Target, a universal stress protein from Chloroflexota: MFNRILLCLDGTPLAEQMIPYAAEVAEKFGSELVLLQVLQVPSSLAAASAQGAESVIEEEMKRLAFESSTYLNGVAERLRARGLSVHTVTLEGMPGDAIVDYARKNDIGLIAIATHGRKNLGLLVFGSVADHVLRHTNVPVLTLKPQEAKR

Starting design, a 75-residue minibinder: QREEDELYFVIFRLDASFEEFLELADAALHETEHLDVRVLLLRTANGENFLLIFARDEEDFEEAEELVEELRRRR

Backbone model:
């Protein structure tokens, strides 16, 4: 059963399209929502590490983690106002691997993730993170094909 | 408090390969693009494939349900 749903967010409107649908599933099955964001070291900052920049990287990652916590808590508060049980998690690393590992280790029953697929030609194409999750997890995956303008 | 906002949804199980499932999902998106509905894809650990249809309008929901059932039956 879907006791815990891992909702994968990155602060973009595309990823947030999944929120109402993950919330509906959680409501119907009485699931806990776990809101996850995975942070990567910015490439420009990683390139600067050779000049003793480790303390600068550490401070920047602390700032990003604080911003992530603030963001996820804002989403969580809105979902809790609907009566949902919501937990937030910020991880560091490669998003696809982090999502797969977290889901395996934390008894996640469903991964909800929006994908950046191509729209035309009649074929769904997943973005790199969603594709990685789909290929490497044993956990059920709910995905949403993004739509530009729907009326 | 619950507002007047209702969300209808139905789940269709599709006994097909993942590639056939994607083709059917894409067909469902095309057939329902004139309706106010969203089509989501669920793939389970056992390789089962499901389409979920969400709608806020009952008439659009019923039409989408019929269109997707027709697509599923033709498989």
């Amino acid at each position: 059963m879907f006791n815990r749903i891992l909702l994968c967010l990155d602060g973009t409107p595309l990823a947030e399209q999944m929120i109402p649908y993950a919330a509906e599933v959680a409501e119907k099955f009485g699931s806990e929502l776990v809101l996850l964001q995975v942070l990567q070291v910015p490439s420009s900052l990683a390139a600067a590490s050779a000049q003793g920049a480790e303390s600068v990287i550490e401070e920047e990652m602390k700032r990003l983690a604080f911003e992530s916590s603030t963001y996820l808590n804002g989403v969580a508060e809105r979902l809790r106002a609907r009566g949902l049980s919501v937990h937030t998690v910020t991880l560091e690393g490669m998003p696809g691997d982090a999502i797969v590992d977290y889901a395996r280790k934390n008894d996640i029953g469903l991964i909800a993730i929006a994908t950046h697929g191509r729209k035309n030609l009649g074929l769904l194409v997943f973005g790199s993170v969603a594709d990685h999750v789909l290929r490497h997890t044993n956990v059920p995956v709910l995905t949403l094909k993004p739509q530009e303008a729907k009326r | 408090q619950r507002e007047e906002d209702e969300l209808y949804f139905v789940i269709f199980r599709l006994d097909a390969s993942f590639e056939e499932f994607l083709e059917l999902a894409d067909a469902a998106l095309h057939e329902t693009e004139h309706l106010d509905v969203r089509v989501l894809l669920l793939r389970t650990a056992n390789g089962e494939n499901f389409l979920l249809i969400f709608a806020r309008d009952e008439e659009d929901f019923e039409e989408a349900e019929e269109l997707v059932e027709e697509l599923r039956r033709r498989r």

The site consists of a target strand, Val141 to Leu144, and a neighbouring helix carrying Gln17, Met18, Tyr21, Glu24 and Lys28. The binder's second strand pairs with the target strand through backbone hydrogen bonds, while side chains from its sheet reach the helix. All structures and effects here come from comparing computed models, not from measurements. Each variant is built on the baseline, the best design so far.

The first variant changes binder Leu7 to Phe, Ala25 to Arg and Asn46 to Asp. It is predicted to bind more tightly and becomes the baseline. In its loop, Leu7 contacts only target Glu24, whereas Phe7 also reaches Pro20 and Tyr21, plausibly because a ring covers more of the helix. Binder Arg25 only grazes the target and Asp46 makes no lasting contact, but the mutations are not tested separately.

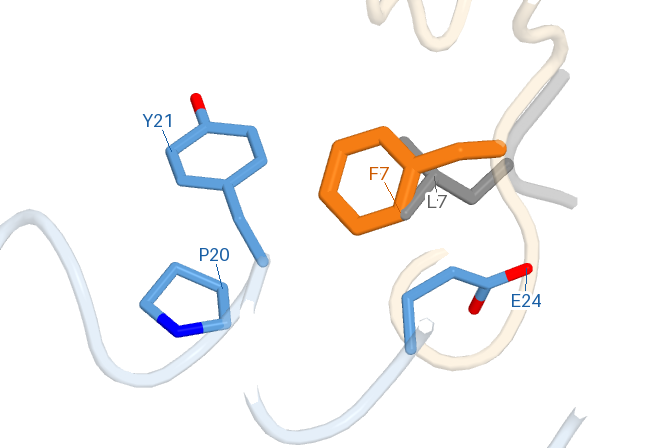
Binder Leu7 to Phe beside target Pro20, Tyr21 and Glu24, with the old side chain gray, the new one orange and target residues blue. Here and below, any dashes link polar atoms that lie close in one sampled model; some don't hold up in repeat predictions, and the text doesn't count them.

With Glu6 to Arg, Leu29 to Gln and Ala45 to Gly, predicted affinity increases, and all three are kept. Loop residue 45 goes from resting on target Asn138 to brushing Asn138, Val139 and Pro140, and binder Arg6 skims target Glu24. In the binder's first helix, residue 29 gives up target Lys145, which now meets binder Arg25 and forms a salt bridge with binder Asp26. That charge pair may contribute.

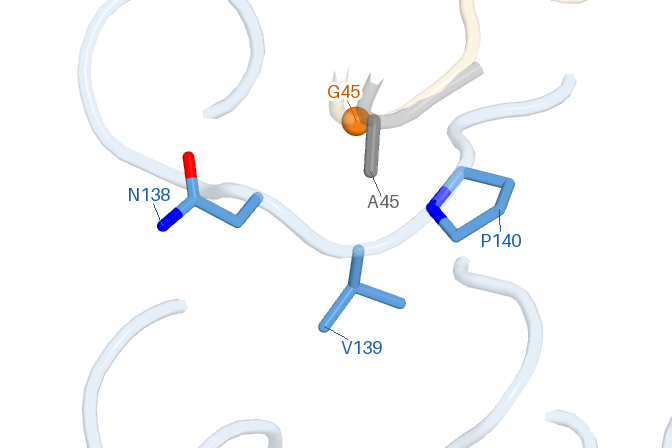
Binder Ala45 to Gly beside target Asn138, Val139 and Pro140.

The variant with Glu23 to Asp and Arg38 to Asn is expected to bind far less tightly than the baseline and is dropped. No reliable complex emerges. In the baseline, second-strand Arg38 hydrogen-bonds to target Gln17 and the Lys145 backbone and lies against Tyr21 and Gln147. Asn is probably too short to span these, although shortening binder Glu23, which contacts target Lys119, could also matter.

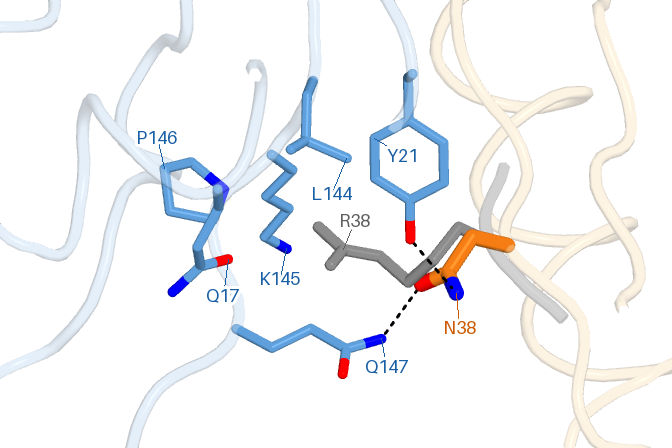
Binder Arg38 to Asn beside target Gln17, Tyr21, Lys145 and Gln147.

For Asp5 to Thr, Arg25 to Gln and Leu40 to Phe, computed affinity declines, so the baseline stands. Second-strand Leu40 sits between the target's helix and strand, against Met18, Tyr21, Leu142, Thr143 and Leu144. Phe keeps all but Thr143, and its rigid ring may fit less well. Binder residue 25 also trades contact with target Lys145 for a hydrogen bond to the Thr143 backbone.

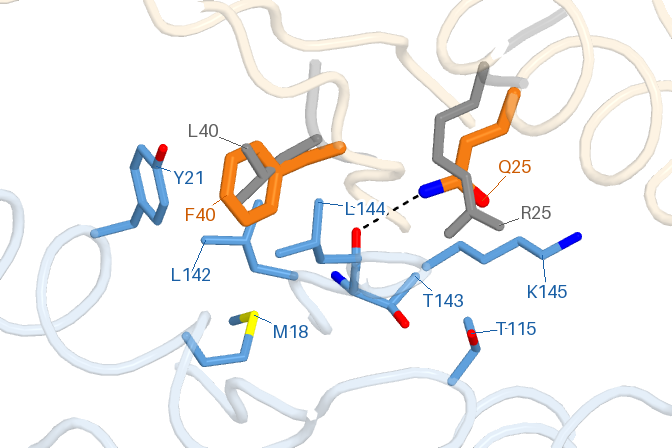
Binder Leu40 to Phe and Arg25 to Gln beside target Met18, Tyr21 and Leu142 through Lys145.

The predicted consequence of Asp5 to Ala and Leu52 to Val is stronger binding, and both carry forward. Removing loop residue Asp5 from the vicinity of target Glu24 may ease repulsion between acids. Otherwise the contacts offer little explanation: third-strand Val52 makes less contact with target Leu142 than Leu does, and binder Arg25 leaves target Lys145.

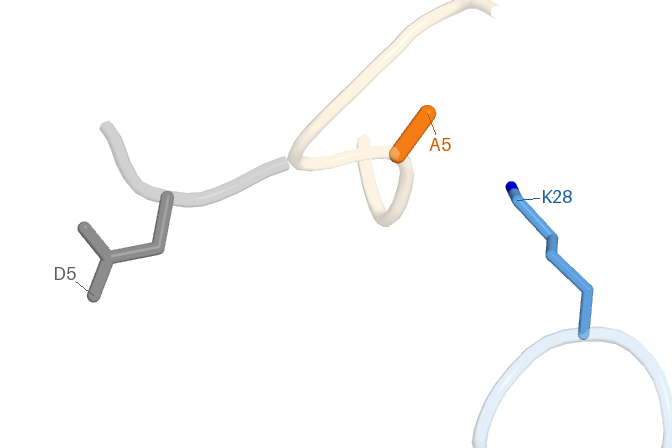
Binder Asp5 to Ala near target Lys28, with the old binder overlaid on the new pose.

Changing Phe9 to Ile, Val10 to Ala and Val37 to Ala strengthens modelled binding, giving a new baseline. On the first strand, Phe9 contacts target Glu24 and Lys28, while Ile9 keeps only Lys28. Binder strand positions 10 and 37 have no stable target contact in either form. The reason for the gain is not evident.

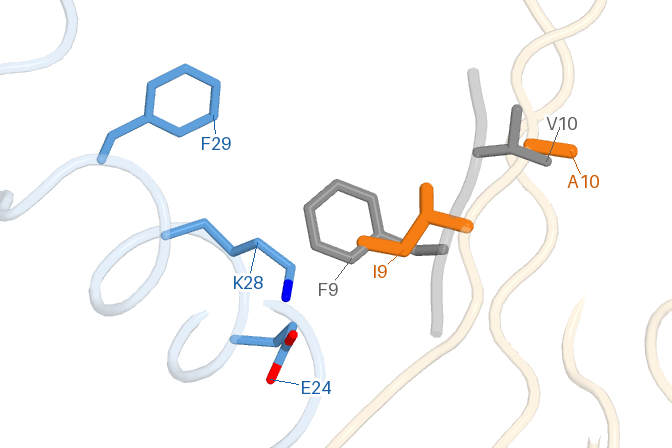
Binder Phe9 to Ile and Val10 to Ala near target Glu24, Lys28 and Phe29.

Together, Glu4 to Asn, Arg43 to Asp and Phe54 to Val are predicted to leave binding much weaker, with no dependable pose, and are discarded. Second-strand Arg43 lies against target Leu134 and pairs with the Val141 backbone, while third-strand Phe54 rests on target Tyr21 and Glu24. Shorter side chains probably give up that packing, outweighing any relief from removing binder Glu4's charge near target Glu27.

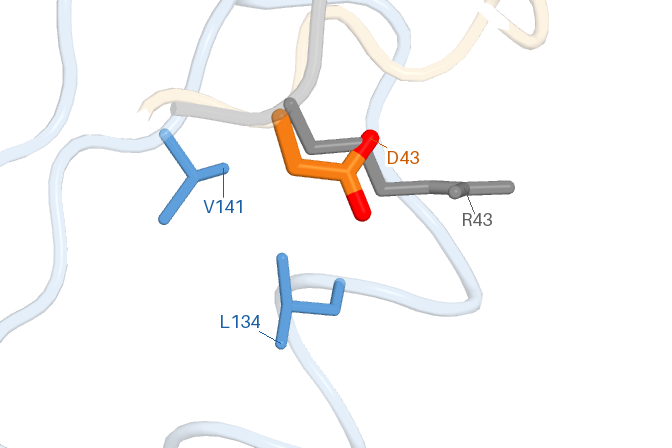
Binder Arg43 to Asp beside target Leu134 and Val141.

With Arg2 to Lys, Glu19 to Leu and Phe54 to Gln, computed affinity falls sharply, and the baseline is retained. The binder cannot be placed with confidence. Its residues 2 and 19 have little or no target contact beforehand, so suspicion falls on replacing Phe54's ring with a polar amide beside target Tyr21.

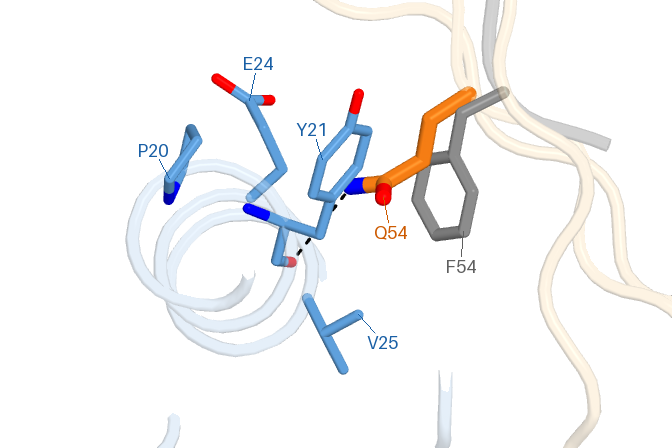
Binder Phe54 to Gln beside target Pro20, Tyr21, Glu24 and Val25.

The variant with Arg2 to Ser and Glu3 to Ile is expected to bind about as well as the baseline and is not adopted. Both positions lie in the binder's N-terminal loop. Only a glancing contact between Arg2 and target Ala81 disappears, and neither new residue settles on the target.

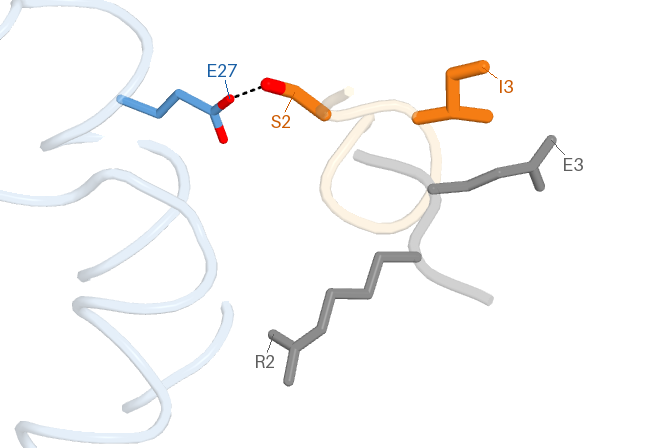
Binder Arg2 to Ser and Glu3 to Ile near target Glu27, with the old binder overlaid on the new pose.

For Arg2 to Ser with Phe21 to Ala, predicted affinity improves, and both join the baseline. Neither Ser2 nor first-helix position 21 holds a target contact. Binder Asp26 loses its salt bridge to target Lys145, and binder Arg38 its contact with target Leu144, so the contacts do not account for the result.

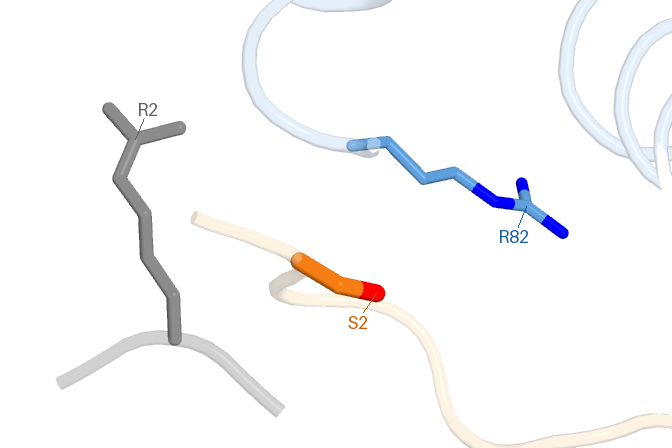
Binder Arg2 to Ser near target Arg82, with the old binder overlaid on the new pose.

The modelled consequence of Leu40 to Lys, Leu41 to Phe and Arg56 to Tyr is greatly weakened binding, without a credible complex, and none is kept. Lys40 would put a charge among target Met18, Leu142 and Leu144, a likely penalty. Binder Leu41 pairs with target Thr143 through its backbone and loop residue Arg56 only grazes target Pro20, though their replacements may share the blame.

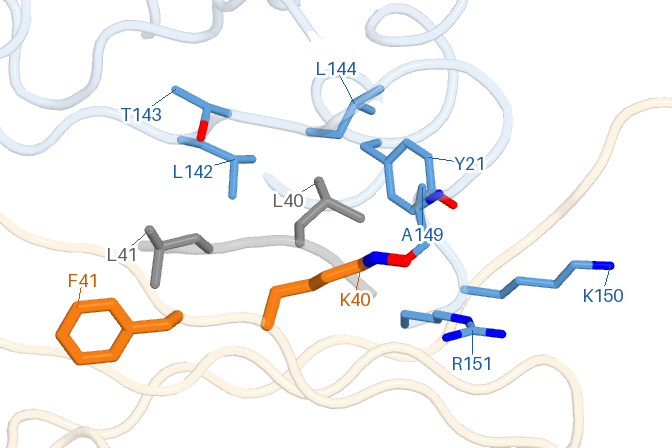
Binder Leu40 to Lys and Leu41 to Phe beside target Tyr21 and Leu142 through Leu144.

Changing Glu4 to Gln, Arg6 to Lys and Arg38 to Leu severely weakens predicted binding and leaves the pose uncertain, so the baseline stays. The two loop positions hardly engage the target beforehand. A Leu side chain cannot make Arg38's hydrogen bonds to target Gln17 and Lys145, which seems the likeliest cause.

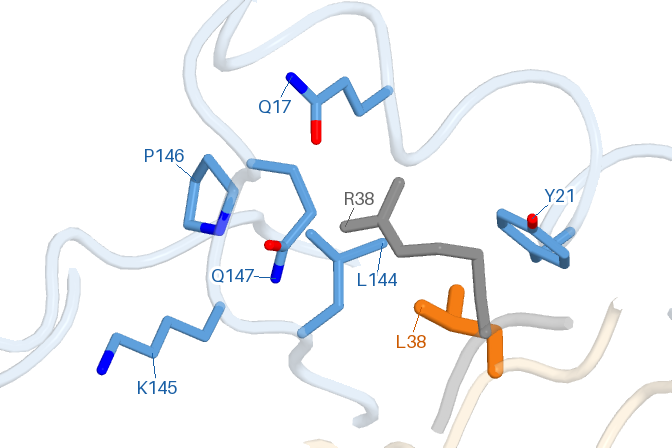
Binder Arg38 to Leu beside target Gln17, Tyr21, Lys145 and Gln147.

Gln1 to Pro and Leu22 to Ala are predicted to leave binding about as tight, and are not carried forward. First-helix residue 22 loses its hydrophobic contacts with target Leu124 and Phe126. Gains elsewhere may compensate, including the restored salt bridge between binder Asp26 and target Lys145.

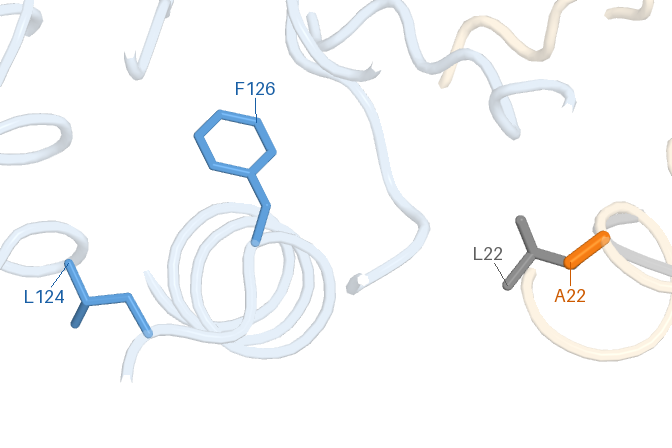
Binder Leu22 to Ala beside target Leu124 and Phe126.

With Phe7 to Leu, Glu23 to Ile and Phe54 to Tyr, modelled affinity drops steeply, and the variant is rejected. All three positions lose contacts. Leu7 no longer reaches target Pro20 or Tyr21, Ile23 forfeits a salt bridge with target Lys119, and Tyr54 keeps target Tyr21 but loses Glu24 and Val25. Thinner coverage of the target helix plausibly contributes.

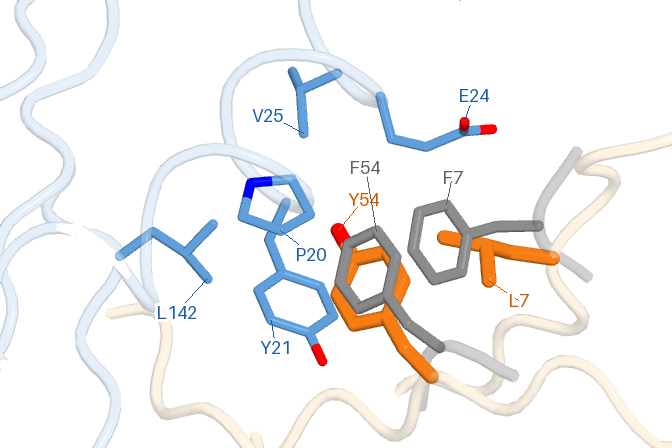
Binder Phe54 to Tyr and Phe7 to Leu beside target Pro20, Tyr21, Glu24 and Val25.

The variant with Arg25 to Lys and Phe54 to Asn is expected to bind far less tightly and is set aside, with no trustworthy pose. Small, polar Asn is unlikely to replace a ring lying on target Tyr21, Glu24 and Val25. Lys keeps binder Arg25's charge but may not reproduce its current hydrogen bond to target Thr143 or its packing against Leu144 and Lys145.

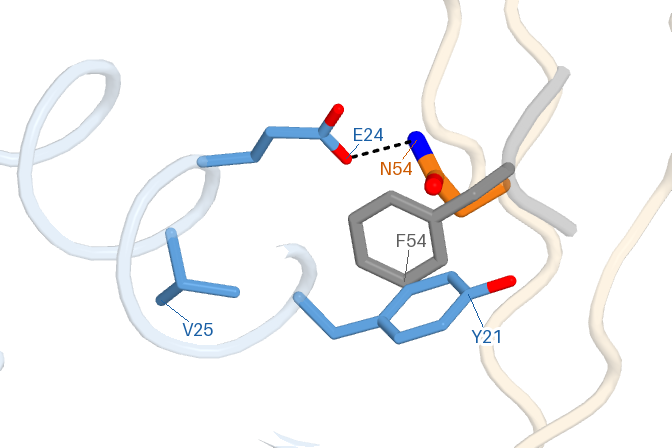
Binder Phe54 to Asn beside target Tyr21, Glu24 and Val25.

For Ser2 to Val with Arg38 to Leu, computed affinity declines heavily, and the baseline is unchanged. Again no convincing complex forms. Since binder Ser2 has no lasting target contact, this strengthens the inference that position 38 needs a long hydrogen-bond donor.

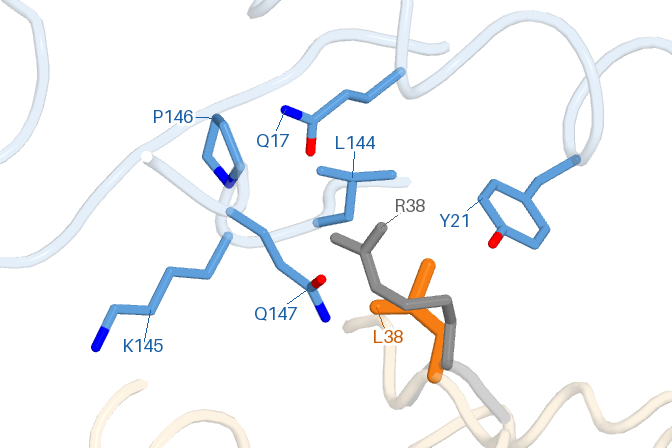
Binder Arg38 to Leu among target Gln17, Tyr21 and Leu144 through Gln147.

The predicted consequence of Glu3 to Ile and Glu65 to Lys is stronger binding, and both are adopted. Ile3 lies against target Arg82, where Glu3 has no stable partner, while second-helix position 65 stays off the interface. Ile3 makes no such contact in its earlier, neutral pairing with Arg2 to Ser, so any benefit may depend on context.

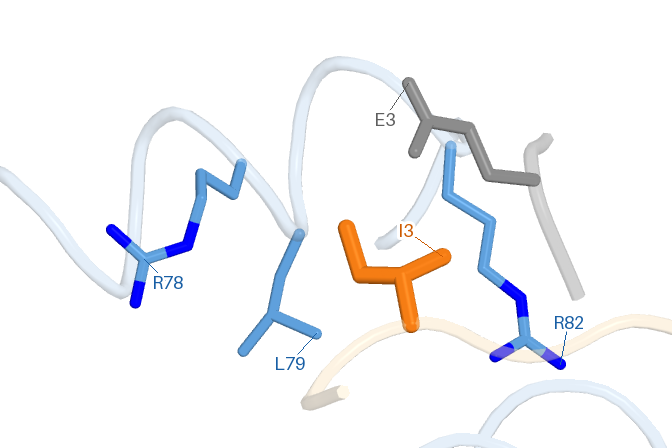
Binder Glu3 to Ile near target Arg78, Leu79 and Arg82, with the old binder overlaid on the new pose.

Changing Phe7 to Asn, Leu41 to Gln and Arg43 to Thr greatly weakens modelled binding, and the variant is dropped. Backbone pairing with target Val141 and Thr143 survives, as does contact with Leu134. Binder Asn7, however, loses target Pro20 and Tyr21 and only brushes Glu24 and Lys28, suggesting that strand pairing alone is insufficient.

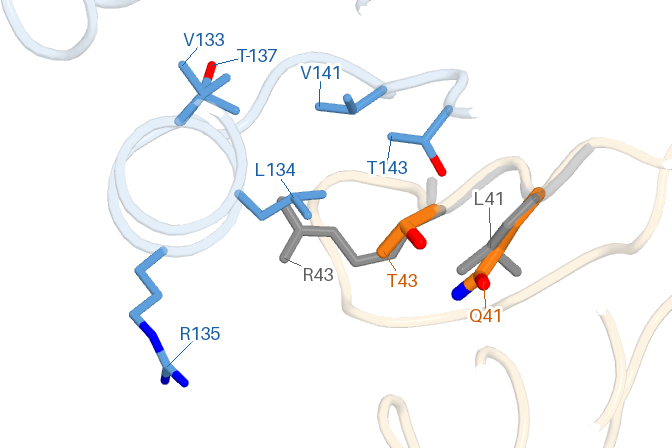
Binder Arg43 to Thr and Leu41 to Gln beside target Leu134, Val141 and Thr143.

Gln1 to Leu, Glu4 to Ile and Thr44 to Trp are predicted to leave binding much the same, so the baseline holds. Second-strand Thr44 only skims target Pro140, whereas Trp rests on target Phe2 and Pro140, and binder Arg43 gains a hydrogen bond to the target Val139 backbone. The two loop residues remain unengaged. The added contacts bring no evident net benefit.

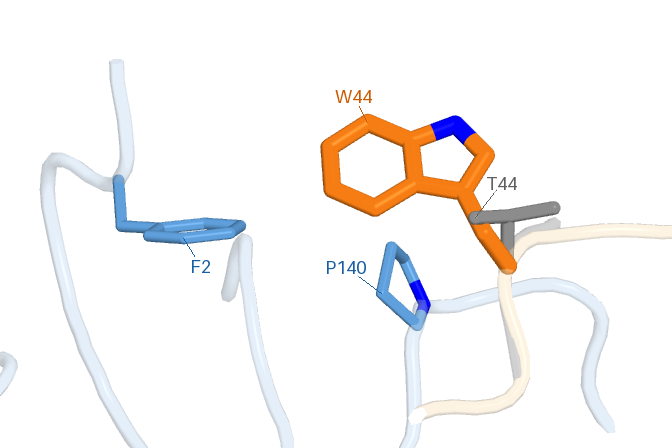
Binder Thr44 to Trp beside target Phe2 and Pro140.

The best design overall is the baseline reached with Glu3 to Ile and Glu65 to Lys. It is predicted to bind far better than the starting design, and its interface is modelled with confidence.

Final design: QSIEARFYIAIFRLDASFEEALELRDAAQHETEHLDARVLLLRTGDGENFLVIFARDEEDFEEAKELVEELRRRR

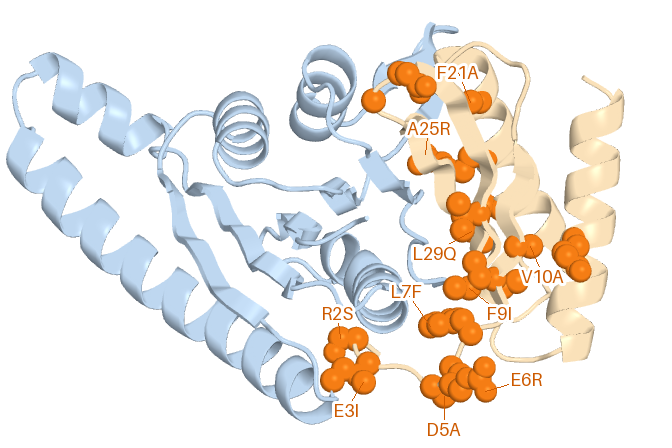
The final complex, with the target pale blue, the binder pale orange and side chains that differ from the start as orange spheres.

The predictions favor a binder that pairs with the target strand while covering the helix around target Tyr21. Binder residues 41 and 43 supply the backbone hydrogen bonds to target Thr143 and Val141. Binder position 40 suits an aliphatic Leu in the hydrophobic patch between helix and strand, and positions 7 and 54 suit Phe against target Tyr21 and Glu24. Binder position 38 favors Arg, with the reach to hydrogen-bond to target Gln17 and the Lys145 backbone. Around this core, binder Arg25 hydrogen-bonds to target Thr143, and binder Glu19 forms a salt bridge with target Arg135.

The predictions disfavor smaller or more polar residues at binder positions 7 and 54, Asn or Leu at 38, and a charge or an aromatic ring at 40. These preferences are inferred from combined mutations. The N-terminal loop ahead of Phe7 appears more tolerant, and extra contact at the rim does not reliably improve predicted binding.